# Editing a nanobody against a Desulfobotulus DUF3303 protein

The nanobody covers a mostly helical surface of a DUF3303 domain-containing protein from Desulfobotulus. Two helical stretches and a short loop present hydrophobic side chains among acidic and other polar ones. All structures and outcomes here come from a structural model, so they are plausible predictions that no experiment has checked.

Target: MQNIEIIRICAFNEASREEAVIKAREVIETCHNGGEGVAIWTSTDQSTDMLILLKRKGDIPIKSYSMEGLQIADYFSRFGWISHSLWQDIAPMEEKTSG

Starting nanobody: DVQLVESGGGLVQAGGSLRVSCAASGRTDSVTAMGWFRQAPGKEREFVAAIYWNIGITYYADSVKGRFTISRDSAKNTVYLQMNSLKPEDTAVYYCAAGRPLNSRLVPIASSYKYWGQGTQVTVSS

Co-folded model of the target and the binder:
Amino acid sequence: MQNIEIIRICAFNEASREEAVIKAREVIETCHNGGEGVAIWTSTDQSTDMLILLKRKGDIPIKSYSMEGLQIADYFSRFGWISHSLWQDIAPMEEKTSG
Amino acid sequence: DVQLVESGGGLVQAGGSLRVSCAASGRTDSVTAMGWFRQAPGKEREFVAAIYWNIGITYYADSVKGRFTISRDSAKNTVYLQMNSLKPEDTAVYYCAAGRPLNSRLVPIASSYKYWGQGTQVTVSS
Repeated sequence: MQNIEIIRICAFNEASREEAVIKAREVIETCHNGGEGVAIWTSTDQSTDMLILLKRKGDIPIKSYSMEGLQIADYFSRFGWISHSLWQDIAPMEEKTSG
Repeated sequence: DVQLVESGGGLVQAGGSLRVSCAASGRTDSVTAMGWFRQAPGKEREFVAAIYWNIGITYYADSVKGRFTISRDSAKNTVYLQMNSLKPEDTAVYYCAAGRPLNSRLVPIASSYKYWGQGTQVTVSS
């Protein structure tokens, strides 16, 4: 069972998203584990939007934000509006096996 | 418990540079941030800089921005403060601190930090 923690940034403008992406890449580079379990996504249809995804361990539903997630959400609020949320995969994509 | 040991203080002329270090040992998994405070004679202890340990986000007091750089070496559990363009008003005892500030408004607050070093003297002559 997979849990993820999402920090969605709706940046003030395109330039702010550009700055946020640069900073997010620096965060991955400075993470103690080389950014393992961290992903950065930019929206292709909303040029102000991006996501920082944190992989969360555990089979039990995650009910609280990680310390890292809180730190990221707080820092990145300088670039725009933040939506901070926790998610669980309940229906894995397994039915299309090649071969 | 966490133990903090500072090193690298000394005497330097104005305009010079100095690097101070703080090595952490013990149960460091209870700490999310490390940083530096300083206290000049007759003044209140003031925030200088801090870094979140796992994600490397840094914070600086306005008075040191652009001159001081905080960094860390995760393998050695050590934080560094590189101090450039030093001024006589930077003269102080520099204290290493470790704690769990939840957000940027708490990062400069001394009570957010449970563990403290003994301090290292930095003296900047004019």

Numbering is sequential along each chain and follows no antibody scheme. Each variant is made from the best design so far, called the reference, and compared with it. Edits always refer to the binder.

At the start, the CDR2 loop makes most of the contacts. Around it, binder T32 in CDR1 rests on target M67, binder S104 in CDR3 hydrogen-bonds to target D74, and framework R72 bonds to the backbone of target T30.

## CDR2 and the target helices

The first variant, G56L, I57V and S104D, underperforms in silico. In the reference, G56 grazes target T30 and I57 lies against target V27 and Y75. The variant cannot be placed reliably, but an aspartate at 104 may repel target D74, the serine's former partner.

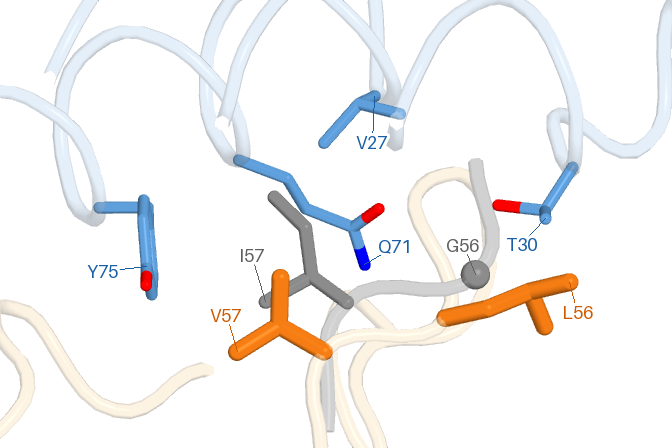
I57V and G56L near target V27, T30, Q71 and Y75, with old side chains gray, new ones orange and target residues blue. In every panel, a dashed line is a polar contact in that particular model; only those that persist from model to model count as bonds in the text.

Predicted affinity decreases with Y52F, N54W and G56A. Binder Y52 normally leans on target Q71, while N54 hydrogen-bonds to target E68 and the backbone of target H32. No dependable pose emerges, so disruption of these bonds is only a possible cause.

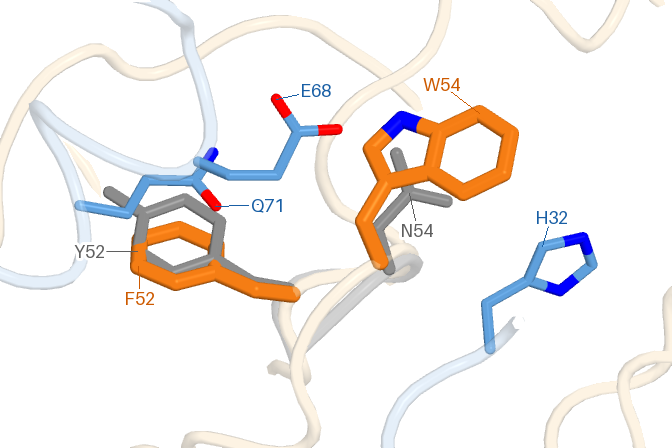
N54W and Y52F beside target H32, E68 and Q71.

Together, I55V, I57F, N103V and S104Y are predicted to be harmful. The reference's I55 nestles among target C31, E68, Q71 and I72, and its N103 skims target D74. The new contacts are uncertain, though valine may underfill the first site and tyrosine may not reproduce the serine's bonding.

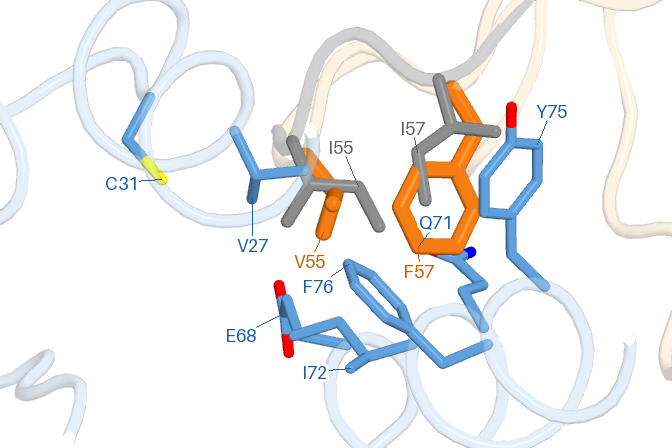
I55V and I57F laid onto the reference pose, among target V27, C31, I72 and Y75.

The variant with I55T, I57T and Y59F underperforms in silico. Its placement is unresolved. Threonine keeps isoleucine's branching but is smaller and polar, which probably suits target V27, I72 and Y75 less well. Binder Y59, also against target Y75, loses its hydroxyl.

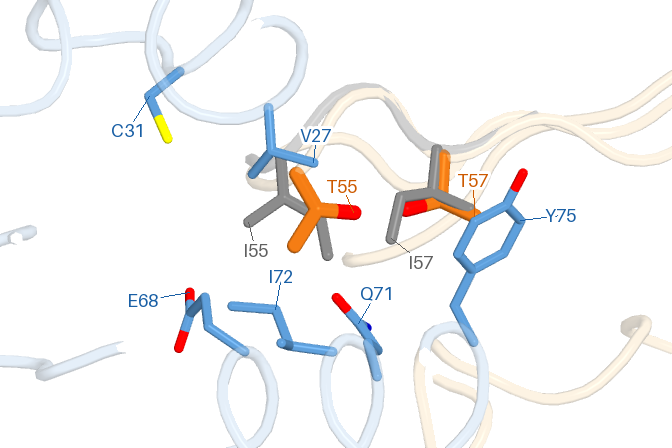
I55T and I57T laid onto the reference pose, near target V27, I72 and Y75.

With N54D, G56F and S104F, predicted affinity decreases. The model settles on no clear arrangement. Aspartate would face target E68 with a like charge, and phenylalanine cannot supply the serine's side-chain hydrogen bond to target D74.

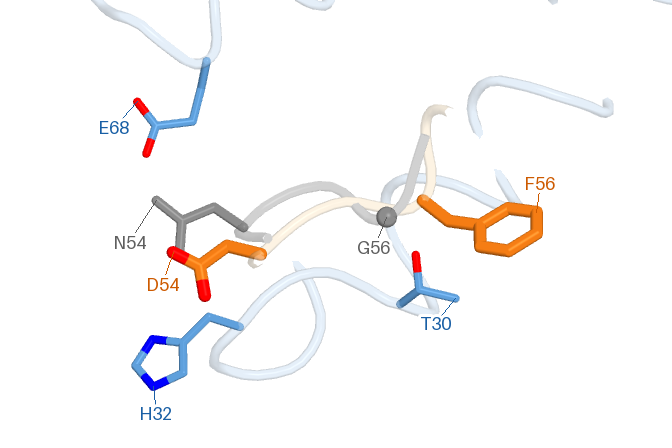
N54D and G56F beside target T30, H32 and E68.

Combining I55M, I57L and S104R is predicted to be harmful. These edits reshape both isoleucines on the hydrophobic patch and replace the serine bonded to target D74. Without a trustworthy pose, the cause stays open.

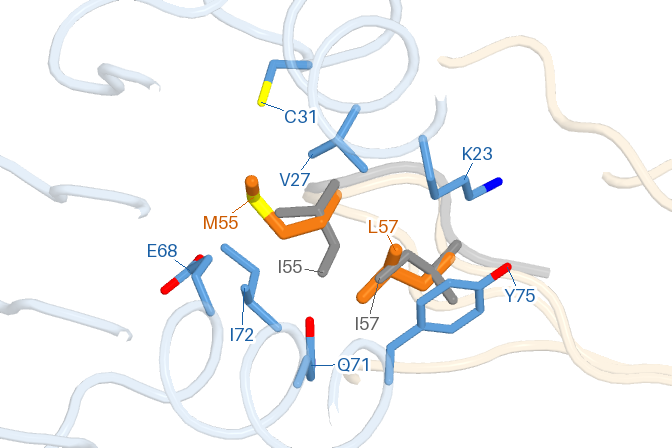
I55M and I57L near target K23, V27, I72 and Y75.

N54L, I55M and Y59F are predicted to be harmless but bring no gain, so the reference stays. L54 gives up the asparagine's hydrogen bonds and lies against target M67 and E68. M55 fits among target V27, C31, E68 and I72, and F59 stays on target Y75. Binder T32 leaves target M67, but new hydrogen bonds from binder Y52 to target D74 and from binder T58 to target K23 may offset the losses.

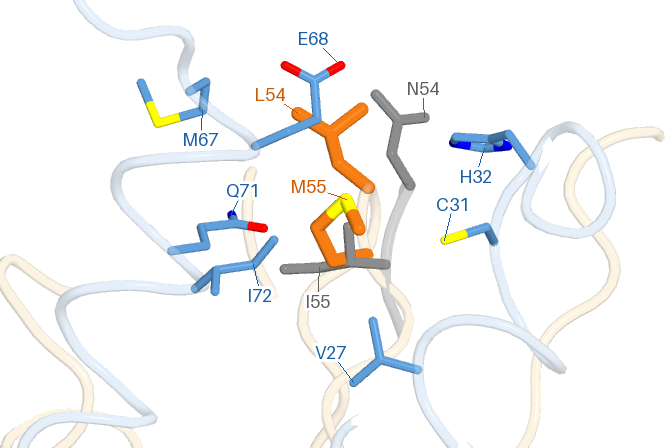
I55M and N54L among target V27, C31, M67, E68 and I72.

The pair N54K and I55R underperforms in silico. No reliable complex is modelled. Positive charges might seem to suit target E68, but arginine puts one where isoleucine meets the nonpolar target C31 and I72, which is probably costly.

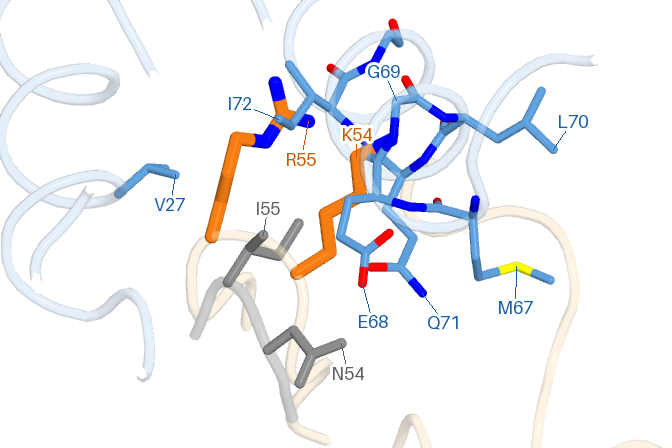
I55R and N54K laid onto the reference pose, near target V27, E68, Q71 and I72.

## CDR1 and CDR3 at the rim

L102F with N103L leaves predicted affinity about unchanged, and neither is kept. F102 reaches target M67, where leucine has no steady contact, and L103 sits more fully against target D74. The added contact brings no evident benefit.

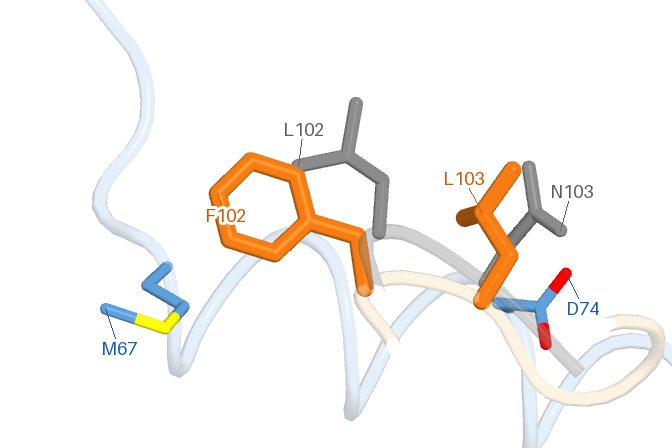
L102F and N103L beside target M67 and D74.

V31M with L106Q outperforms the reference in silico, and both edits carry forward. Neither position holds a steady target contact before or after, so direct contacts do not explain the gain.

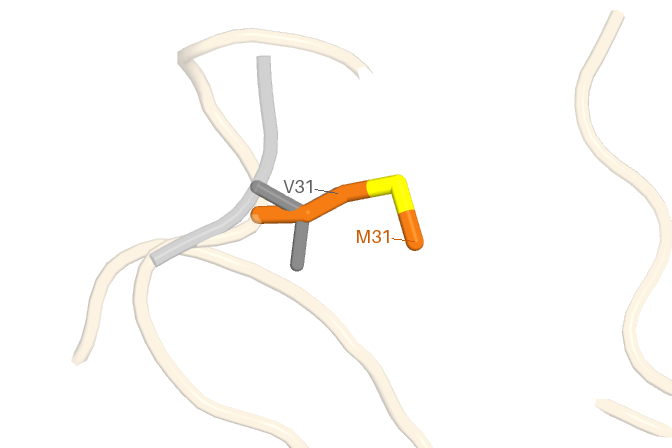
V31M, with the old binder laid onto the new pose and no target residue close enough to draw.

## Around target Q71 and D74

Predicted affinity decreases sharply with Y52E, N54D and R105W. In the current reference, Y52 lies across target Q71, D74 and Y75 and hydrogen-bonds to that aspartate. Binder N54 bonds to target E68 and Q71, and R105 touches target F12 and S77. The variant has no credible pose, plausibly because its new carboxylates face acidic residues.

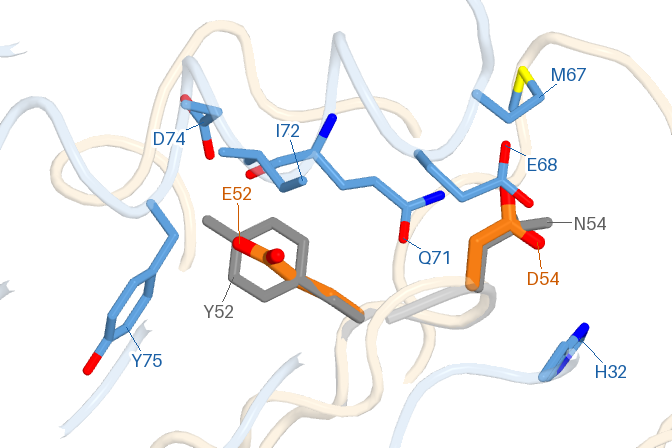
N54D and Y52E laid onto the reference pose, near target E68, Q71, D74 and Y75.

T32H, N54H and Y59M are predicted to be helpful and join the reference. Binder H32 contacts target L70 and Q71, where threonine meets M67 and Q71. H54 loses the hydrogen bond to target E68, keeps those to target H32 and Q71, and extends its packing to target H32 and M67. M59 picks up target Y75, and binder S104 gains a bond to target R78. Broader packing may explain the gain, though no single edit is isolated.

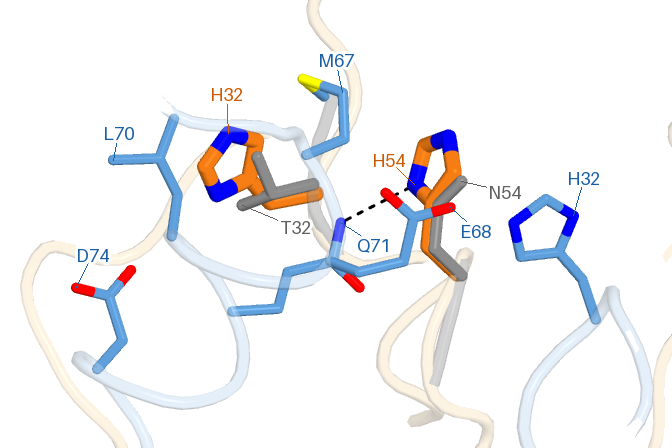
N54H and T32H among target H32, M67, E68, L70 and Q71.

The set Y52L, H54N, N103R and P108A underperforms by a wide margin in silico. L52 keeps target Y75 but loses Q71, and N54 lets go of target H32. Binder I55 loses its backbone bond to target C31, while position 108 remains out of contact. A new salt bridge from R103 to target D74 and bonds from binder S104 apparently cannot make up for the loosened CDR2.

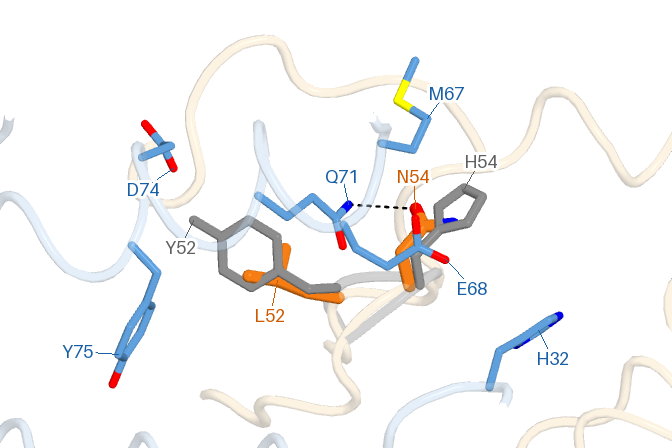
H54N and Y52L beside target H32, Q71, D74 and Y75.

Predicted affinity increases with P101T, R105L and I109S, which are all kept. L105 settles against target D74, whereas the arginine has no steady contact in this reference. T101 and S109 make no lasting contact. Binder Y52 regains its bond to target D74 and binder H32 adds a backbone bond to target Q71, although S104 loses target Y75 and R78. The benefit may therefore be partly indirect.

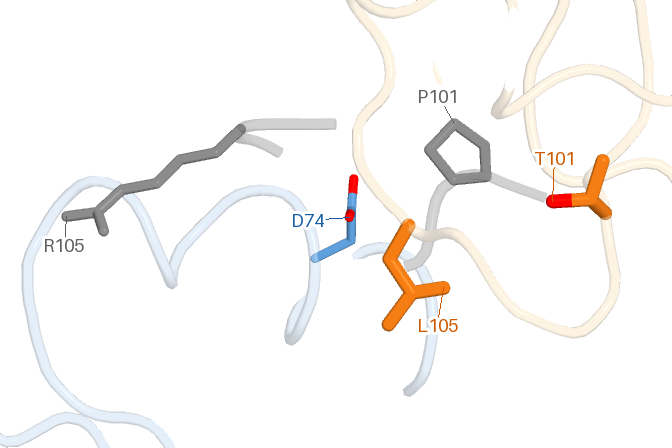
R105L and P101T near target D74, with the old binder laid onto the new pose.

Y52Q with I55Y is predicted to be very harmful. The reference's I55 fits among target V27, E68, Q71 and I72, with backbone hydrogen bonds to target T30, C31 and Q71. The variant's position is uncertain, but tyrosine may crowd this site while glutamine removes the ring at 52.

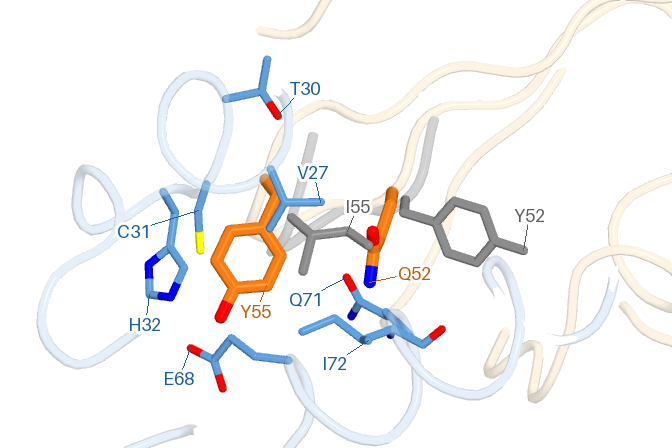
I55Y and Y52Q laid onto the reference pose, near target V27, T30, C31, Q71 and I72.

A variant carrying D29S, M31S, Y52W and V107G strongly underperforms in silico. It yields no convincing pose. In the reference, D29 and M31 only brush target M67, M31 also brushes Q71, and V107 skims target D74. The well-engaged Y52 is thus the likeliest source of the loss, though this is an inference.

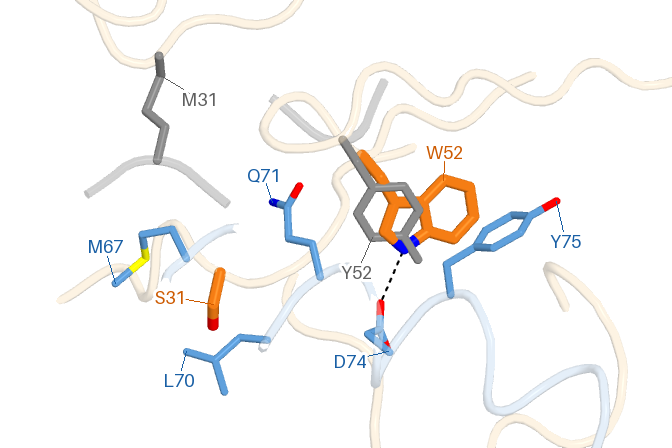
Y52W and M31S near target M67, Q71, D74 and Y75.

With H32Y, Y52G and L105F, predicted affinity decreases steeply. Glycine removes the ring spanning target Q71, D74 and Y75, while larger aromatics replace binder residues lying on target L70, Q71 and D74. Either change could contribute, and the new contacts cannot be established.

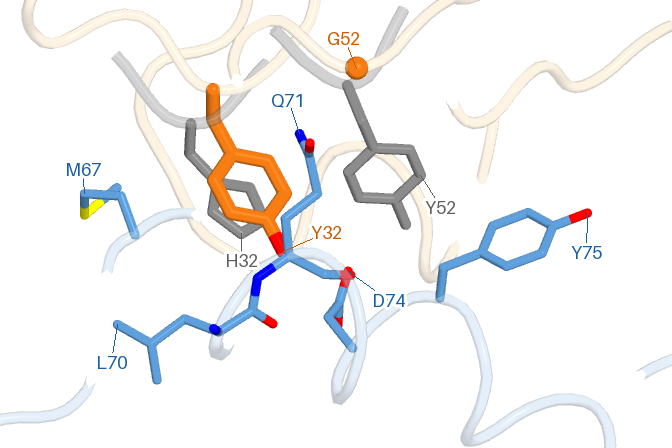
H32Y and Y52G beside target L70, Q71, D74 and Y75.

## CDR3 and its flanks

S30V, R100V and L105V are predicted to be harmful. Position 30 still grazes target M67, V100 loses a faint contact with target L70, and V105 no longer holds against target D74. The shorter reach at 105 may contribute.

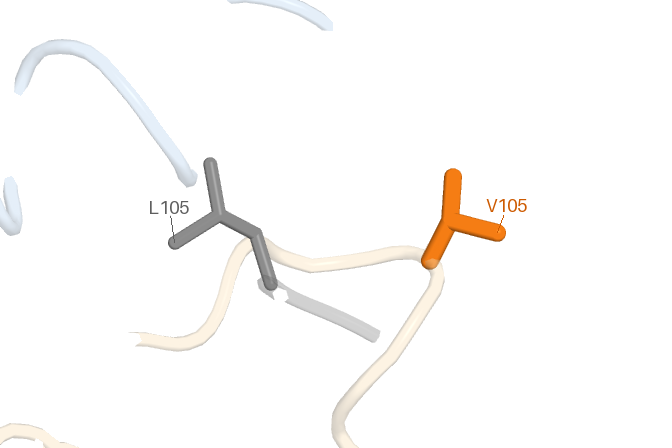
L105V, with the old binder laid onto the new pose and no target residue near enough to show.

The variant with G99D, V107G, A110E and K114D outperforms the reference in silico and replaces it. None of the new residues steadily touches the target. Elsewhere, binder L102 gains contact with target L70, and binder S104 and the L105 backbone hydrogen-bond to target D74. The edits may let CDR3 seat differently, but the credit cannot be divided.

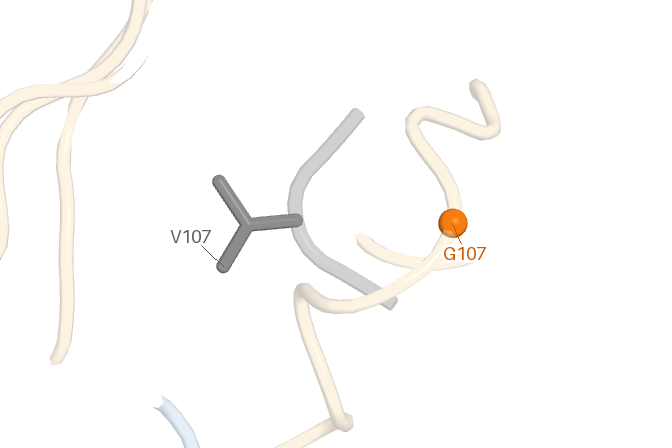
V107G, with the old binder laid onto the new pose and no target residue within drawing range.

## The whole interface

This last variant is the best overall. It far outperforms the start in silico, and its interface is modelled with confidence. It carries V31M, T32H, N54H, Y59M, G99D, P101T, R105L, L106Q, V107G, I109S, A110E and K114D.

Final nanobody: DVQLVESGGGLVQAGGSLRVSCAASGRTDSMHAMGWFRQAPGKEREFVAAIYWHIGITMYADSVKGRFTISRDSAKNTVYLQMNSLKPEDTAVYYCAADRTLNSLQGPSESSYDYWGQGTQVTVSS

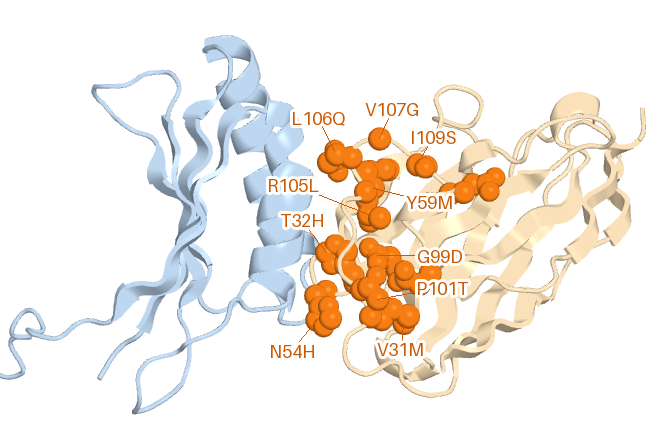
The final complex, with the target pale blue, the binder pale orange and side chains that differ from the start as orange spheres.

The predictions favor an interface carried by CDR2. Tyrosine at 52 offers a ring for target Q71 and Y75 and a hydroxyl for target D74. Isoleucines at 55 and 57 cover the hydrophobic patch around target V27, I72 and Y75, with methionine tolerated at 55 in one combination. Histidine at 54 combines packing with hydrogen bonds to target H32 and Q71. Binder H32, M59 and R72 support this core at target Q71, Y75 and T30, respectively.

In CDR3, the favored arrangement has a small polar serine at 104 and the backbone of L105 bonding to target D74. Binder L102 lies on target M67 and L70, and Q106 bonds to target R78. Positions without direct contact also appear worth varying.

Every variant that replaces binder Y52, G56, I57 or S104 underperforms in silico, although each carries other edits too. With that caveat, the predictions favor keeping these residues, avoiding smaller, polar or aromatic side chains at 55, and keeping charge out of positions 52, 54 and 55. The added acidic residues in the best design all sit clear of the target.